The target is a bacterial oxidoreductase.

Target sequence: MTGKPVSVVTGAAHGIGRETAIRLAAEGFFVVAADRDEAVSEVAELTGGRAVQCDVTDPEAVQELADGLDRLDVLVNNAGVWEFIPLAETTVERYRRVMDINVLGSLLCLQTLTPVMARSGGGSIVNLTSFLAETTRAESGIYPAAKAAINALTRQAAVEYAELGIRVNAVGPGMIQTEGPVTCTGRRARSGTGVAATSRSAASAAPRTSPG

Starting minibinder sequence: MDYAKFTVPFILQTMVSFVGGYSLQQARDLRDMILGAMAHFDLDEKEERDSYDMLDTVQAKIDELEAQQ

Predicted complex (target, then binder):
């Protein structure tokens, strides 16, 4: 399907990621749907695109995803997990799982896919920071820290990639407060402020339910 | 093409398609995200109309849930 804009959606087997992939295909994108769950192959059939079984915490898998791309115009970082485990009960293993999938996975996709996007003349990255995780409970554990880390990564990536024509935004709860990522000056800088659609941090962002 | 001006509202529209299952706070958060995107991007006439359609849908869910309180 030469000549189409290309999108990658991670966490695309289910929920918002799946629907985003289907809707991008309807808009004329060639969609590369990535998920560790083999169910992602169904999304390729629905979109007429491609499915890649990919664990975003595995650098080799992310590199293979990147190596399979001729171009990249839109990246939707949606892969993640959501667990309500109080701090006192958060084991090192649970900590690593949450931080690796949500934070490291976002970083690896940013690092590995932006060179493809830059060679394509720039593009757009959206990091979903868990839109619908509603928590006003003391038992949210490390989830708020992971969310804050993704927001910070978004701001830093927006600064570093602006000169490449790449805009980086985050969508999710906690973006309703009055500021988002720091604006970086570049060819698109006057419109390049990351959108910080924030709310109180307790809101659930996605129906994603991968227990992993 | 300005993919950021396309991509963020596009994902918000996708979230709106799930609004039927949201809590009151989730629906309010989504409304605030849509308003924030409208304030941030220079939208053309169609994009602005699409954004108001999203707000109407989300507000209807908010009103429904408030009536249940």
């Amino acid at each position: 399907m030469t000549g189409k804009p290309v999108s990658v959606v991670t966490g695309a087997a289910h929920g918002i990621g799946r629907e985003t992939a289907i809707r991008l295909a309807a808009e004329g994108f060639f969609v590369v749907a990535a998920d560790r769950d083999e169910a992602v192959s169904e999304v390729a059939e629905l979109t007429g695109g491609r499915a890649v079984q990919c664990d975003v915490t595995d650098p080799e898998a992310v590199q293979e995803l990147a190596d399979g791309l001729d171009r990249l115009d839109v990246l939707v970082n949606n892969a993640g997990v959501w667990e309500f485990i109080p701090l006192a009960e958060t084991t090192v293993e649970r900590y690593r799982r949450v931080m690796d999938i949500n934070v490291l996975g976002s970083l690896l996709c940013l690092q590995t896919l932006t060179p493809v996007m830059a060679r394509s003349g720039g593009g757009s990255i959206v990091n979903l920071t868990s839109f619908l995780a509603e928590t006003t409970r003391a038992e949210s554990g490390i989830y708020p820290a992971a969310k804050a880390a993704i927001n910070a990564l978004t701001r830093q990536a927006a600064v570093e990639y602006a000169e490449l024509g790449i805009r980086v935004n985050a969508v999710g709860p906690g973006m309703i407060q009055t500021e988002g990522p720091v604006t970086c000056t570049g060819r698109r800088a006057r419109s390049g402020t990351g959108v910080a659609a924030t709310s109180r941090s307790a809101a659930s962002a996605a129906p994603r339910t991968s227990p992993g | 093409m300005d993919y950021a001006k396309f991509t963020v509202p596009f994902i918000l529209q996708t979230m709106v398609s799930f609004v039927g299952g949201y809590s009151l706070q989730q629906a309010r958060d989504l409304r605030d995200m849509i308003l924030g995107a409208m304030a941030h991007f220079d939208l053309d006439e169609k994009e602005e109309r699409d954004s108001y359609d999203m707000l109407d849908t989300v507000q209807a869910k908010i009103d429904e849930l408030e009536a249940q309180q």

All structures and binding effects described here are computed rather than measured.

## Mutant 1: V8M and H40N

With V8M and H40N, the binder comes out behind the starting design in the prediction, and neither mutation is kept. Binder V8, in helix 1, originally rests against target N169, V171 and V195, while H40, in helix 2, only grazes target R167. The longer methionine may fit poorly in the valine's place, but the mutant cannot be positioned reliably on the target, so no new contacts are available to test that idea.

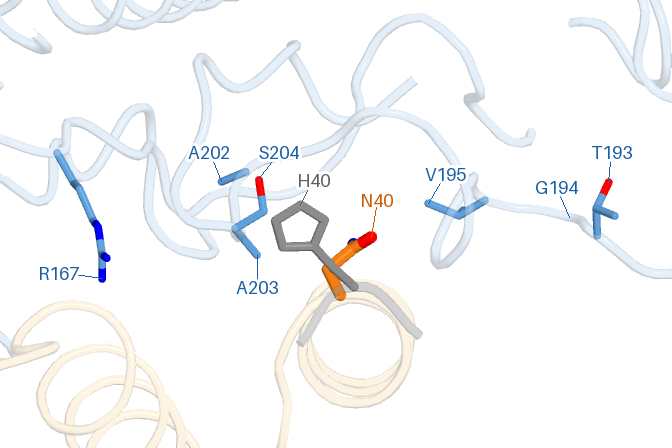
The H40N site near target R167, V195 and A203, with the old side chain in gray, the new one in orange and target residues in blue. The close-ups each come from a single predicted structure, whose polar contacts are dashed; a bond that most other predictions lack is treated as absent in the text.

## Mutant 2: F10L and H40N

Pairing F10L with H40N gives a far better predicted binder, which becomes the baseline. In helix 1, F10 lies against target R23, L24 and E27; the leucine keeps R23 and L24 and trades E27 for T20. Binder N40 meets target A197, and a shift in the pose brings binder T14 and M15 onto target I16. A smaller hydrophobic side chain may let the two helices settle together more closely, although the effects of the two mutations cannot be separated.

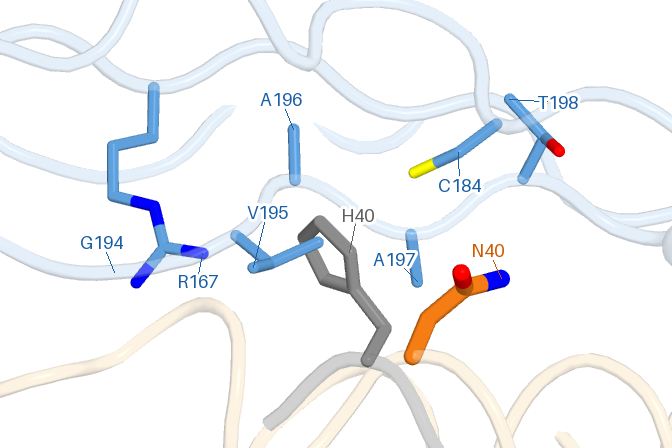
H40N, shown with target R167, A196, A197 and T198.

## Mutant 3: G36S

G36S scores about level with the baseline and is not adopted. This helix 2 position is peripheral: the glycine skims target T198 and A203, and the serine skims Q177. Binder M33 meanwhile exchanges target P173 for M175, apparently an even trade.

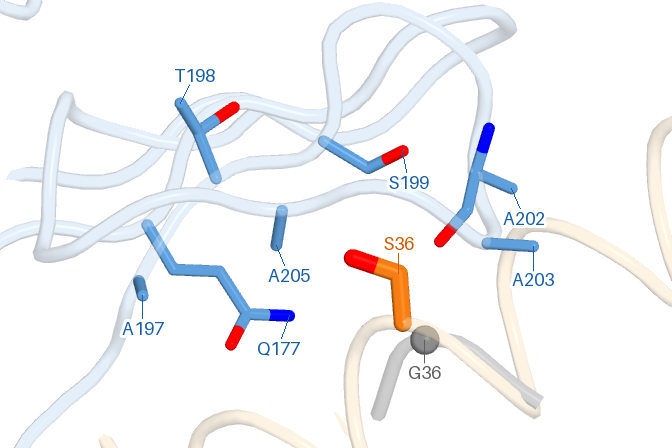
G36S beside target Q177, T198 and A203.

## Mutant 4: Y3N

Y3N is computed to be unfavorable, so the tyrosine stays. Near the start of helix 1, binder Y3 lies against target F29, D73 and V74, which the asparagine scarcely reaches. Binder N40 also leaves target A197. A short polar amide is probably a poor substitute for a ring that covers the nonpolar F29 and V74 side chains.

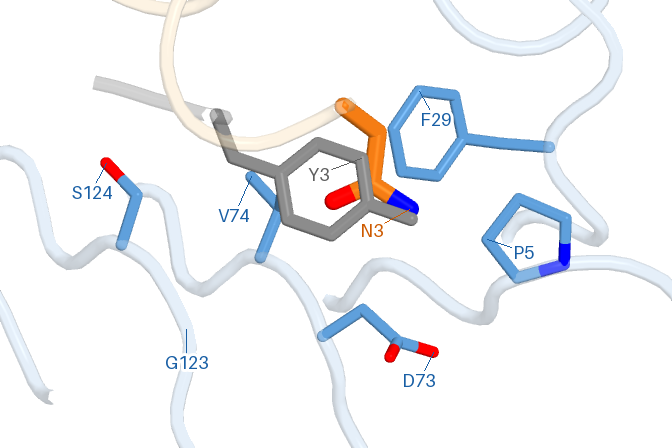
Y3N facing target F29, D73 and V74.

## Mutant 5: D32E

The prediction is essentially unchanged by D32E, and the baseline stands. In helix 2, the aspartate only brushes target S201, and the glutamate finds no consistent partner. Lengthening a side chain without altering its charge seems to matter little at the margin of the interface.

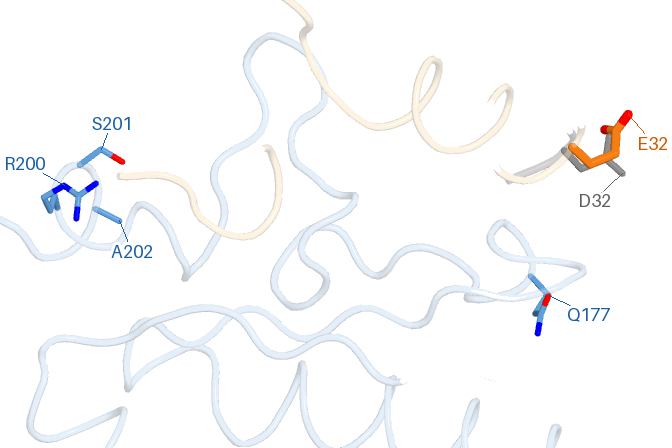
D32E with target R200, S201 and A202.

## Mutant 6: Y3V

The Y3V mutant scores below the baseline and is set aside. Valine still touches target F29, D73 and V74, but the binder moves: its D2 loses a salt bridge to target R167, and its L10 and N40 part from target T20 and A197. Hydrophobicity alone thus appears insufficient at position 3, where the ring's size may help to set the binder's placement.

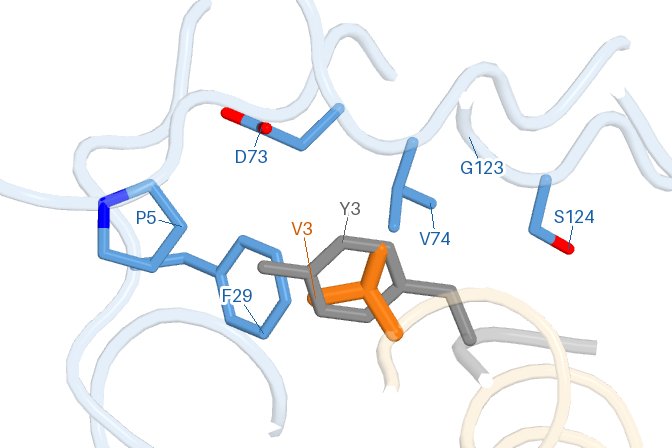
Y3V against target F29, D73 and V74.

## Mutant 7: Y3K

Y3K makes a poorer predicted binder than the baseline and is not retained. The lysine forms a salt bridge with target D73 and touches G123, but it gives up F29 and V74 and brings its positive charge close to target R71. Binder L10 also loses target T20. The new ion pair presumably cannot repay the lost nonpolar contact and the nearby repulsion.

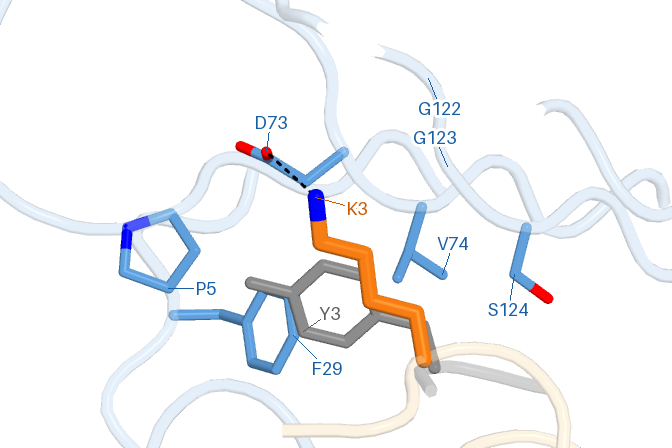
Y3K among target F29, D73, V74 and G123.

## Mutant 8: Y3M, V8K and Q26N

Together, Y3M, V8K and Q26N come out far behind the baseline in the prediction, and all are dropped. Binder M3 keeps target F29 and V74 and exchanges D73 for S124. Binder K8 retains target V171 but loses N169. In helix 2, position 26 moves from target F131 to L132 and gains a hydrogen bond to the backbone of T135. Removing the ring and placing a charge beside a nonpolar valine are both plausible costs, though neither is isolated here.

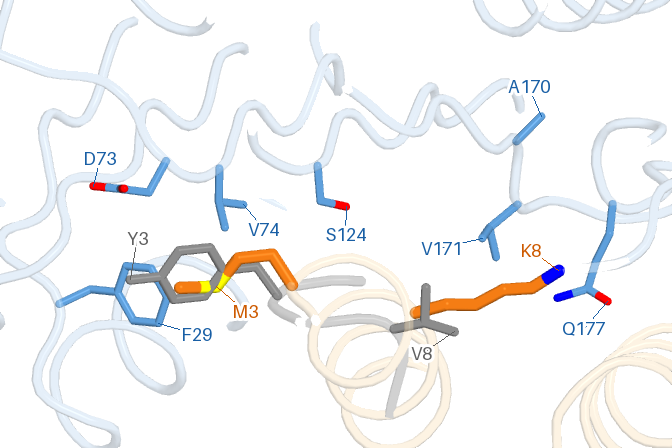
Y3M and V8K with target F29, V74, S124 and V171.

## Mutant 9: Y3Q and Q25D

The combination of Y3Q and Q25D is computed to be strongly unfavorable, leaving the baseline in place. Binder Q3 keeps target V74 but slides from F29 and D73 toward G123 and S124. In helix 2, Q25 has no regular partner, and the aspartate makes only glancing contact with target R137. Losing the tyrosine probably contributes, given the single mutants at that position, but the contacts do not explain why this drop is larger.

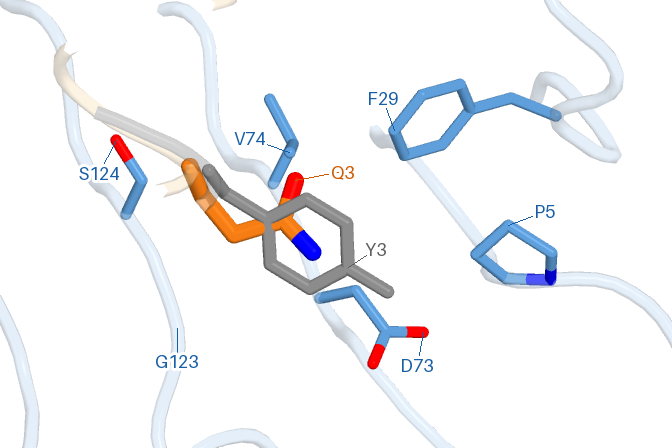
Y3Q near target F29, V74, G123 and S124.

## Mutant 10: T14A, G36S and A37F

A mutant carrying T14A, G36S and A37F scores above the baseline, and all three mutations are carried forward. In helix 1, T14 touches target I16 and E19 and hydrogen bonds to R23, whereas the alanine touches only E19. Neither S36 nor F37, in helix 2, engages the target consistently in this model. As the pose adjusts, binder M15 and L30 gain target L132, and binder Q26 gains target A133, while the contact of binder N40 with target A197 is lost.

Since G36S alone is neutral, the benefit more likely involves T14A or A37F. One reading is that a smaller residue at position 14 allows closer packing elsewhere, outweighing the lost hydrogen bond.

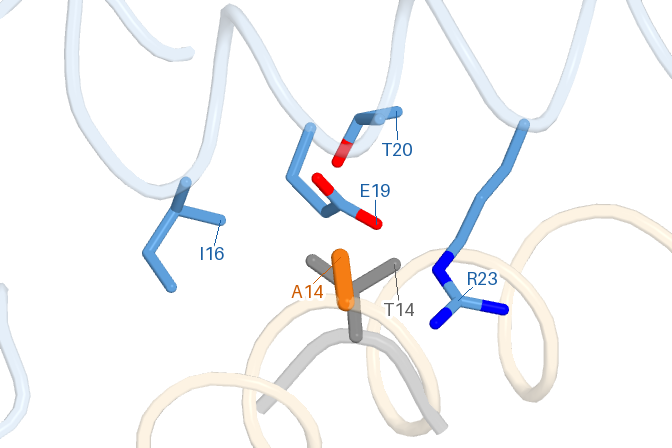
T14A opposite target I16, E19, T20 and R23.

## Mutant 11: Y3H, Q26W and M33V

Introducing Y3H, Q26W and M33V yields a much poorer predicted binder than the new baseline, so none is kept. Binder H3 holds target F29 and V74 but loses D73. The tryptophan stays on target L132 and reaches A202 and A205, at the expense of the A133 contact and the glutamine's hydrogen bond to the L132 backbone. Binder V33, shorter than methionine, keeps target G172 and P173 but loses V171. Each mutation removes an interaction, and the penalty may be shared.

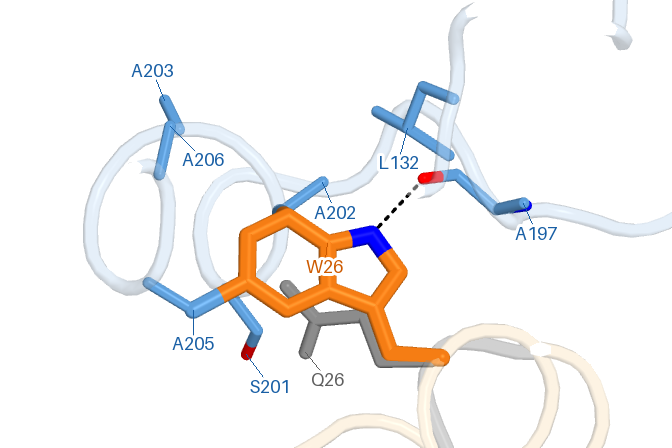
Q26W near target L132, A202 and A205, with the old binder laid onto the new pose.

## Mutant 12: R28K

R28K is computed to be neutral, and the arginine remains. Neither side chain at this helix 2 position makes lasting contact with the target, and the positive charge is conserved. Binder M15 and L30 slip off target L132 without evident cost, which suggests that those contacts are dispensable.

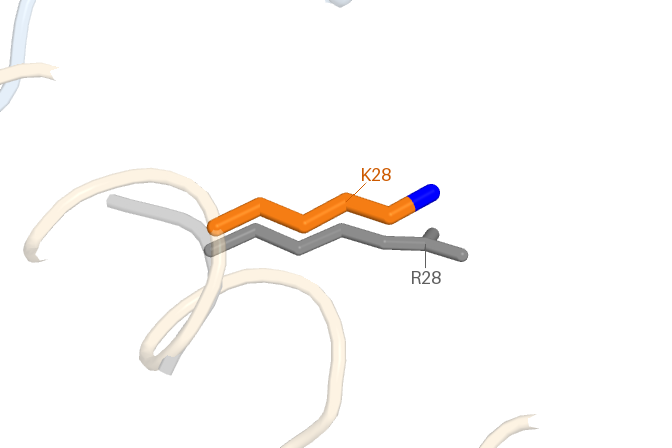
R28K, with no target residue close enough to be drawn.

## Mutant 13: L10M and A14L

The double mutant with L10M and A14L scores far below the baseline and is discarded. Binder M10 keeps target R23 and L24 but loses T20, while L14 extends beyond target E19 to I16 and T20. Although some contacts form elsewhere, binder T7 loses target V74 and binder F18 loses target G15. These losses on either side of the mutations suggest that added bulk displaces helix 1, but either substitution could be responsible.

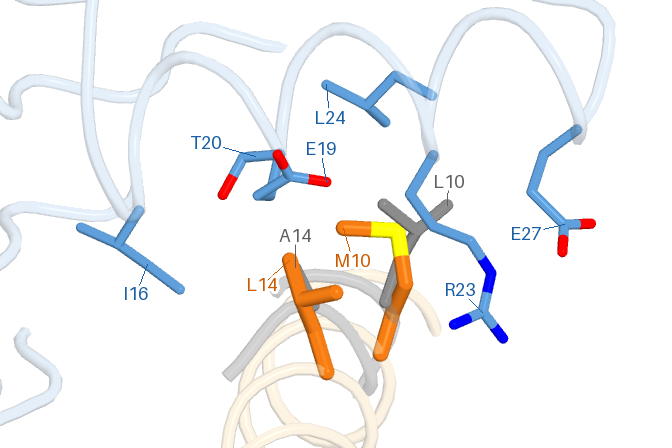
L10M and A14L along target I16, E19, T20, R23 and L24.

## Mutant 14: F6L

F6L comes out ahead in the prediction and joins the baseline. In helix 1, the leucine touches the same target residues as the phenylalanine, E27 and F29, while binder L10 moves from target T20 to E27. A smaller aliphatic side chain may fit this spot more comfortably, although the contacts offer no clear explanation.

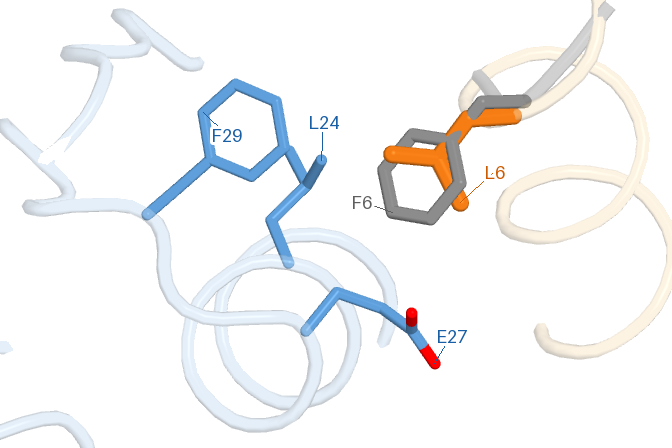
F6L next to target L24, E27 and F29.

## Mutant 15: F18N, S36L and F41H

F18N, S36L and F41H are jointly computed to be highly unfavorable and are not carried forward. In the current baseline, binder F18 in helix 1 covers target G15, I16 and E19, binder S36 rests on target M175, and the binder's loop residue F41 lies against target Q177. All three positions make only faint contact after mutation, and new contacts of binder A14 and M33 with target I16 and M175 do not compensate. Replacing the nonpolar cover at position 18 with a small amide is a likely cost, though the other mutations may add to it.

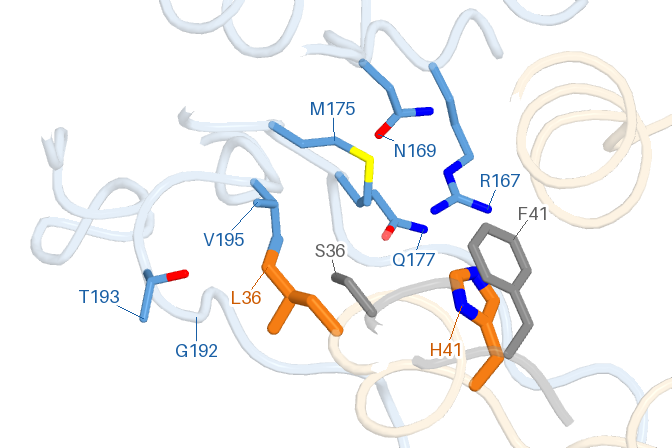
S36L and F41H with target M175 and Q177.

## Mutant 16: F18L

With F18L, the binder scores about the same as the baseline, which keeps its phenylalanine. Leucine preserves the contacts with target G15, I16 and E19, and binder A14 gains target T20. A sizeable hydrophobic side chain therefore seems sufficient here, even without a ring.

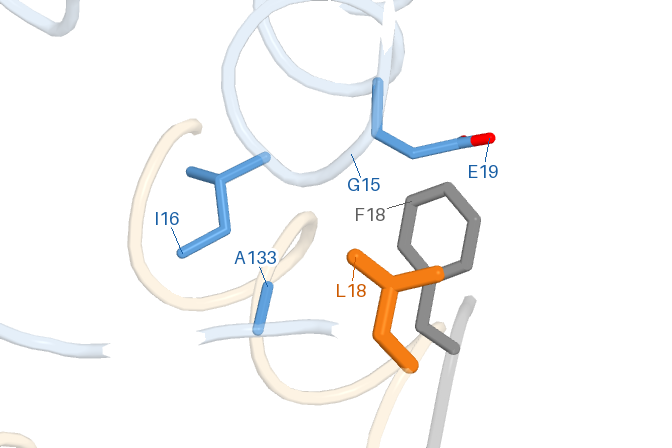
F18L over target G15, I16 and E19.

## The final design and what the target favors

The best design overall is mutant 14, which carries F6L, F10L, T14A, G36S, A37F and H40N. It is a far better predicted binder than the starting design, and its interface is modelled with confidence.

Final sequence: MDYAKLTVPLILQAMVSFVGGYSLQQARDLRDMILSFMANFDLDEKEERDSYDMLDTVQAKIDELEAQQ

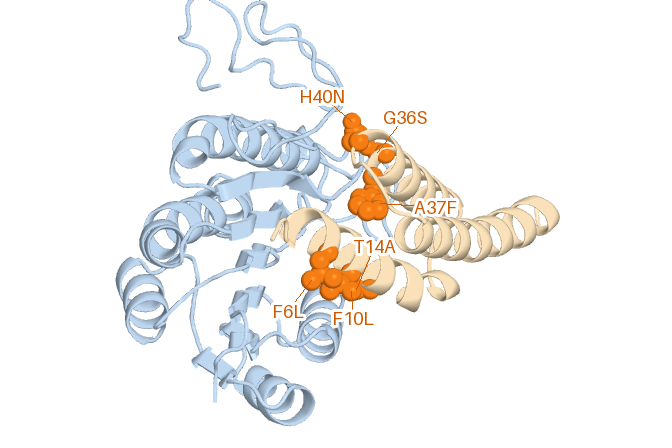
The final complex, with the target in pale blue, the binder in pale orange and side chains that differ from the start as orange spheres.

The predictions favor a binder whose first helix presents a mostly hydrophobic face of carefully matched size. Tyrosine is preferred at position 3, against target F29, D73 and V74; every mutant replacing it falls behind. Leucine is favored at position 6, and either phenylalanine or leucine serves at 18. Leucine at 10 and alanine at 14 appear to suit the target helix spanning I16 to E27, although each arrives alongside other mutations. Binder T7, V8 and I11 cover the target's strands, and binder D2 pairs with target R167, though none of these is tested alone.

In helix 2, the favored design keeps Q26 hydrogen bonded to the backbone of target L132, and M33 across target V171, G172 and P173. Binder S36, F37, N40 and the loop residue F41 extend the interface to target M175 and Q177, while conservative changes at binder positions 28 and 32 bring no predicted gain. Evidence from combined mutations argues more tentatively against a long or charged residue at 8, added bulk at 14, a small polar residue at 18, and replacement of Q26 or M33.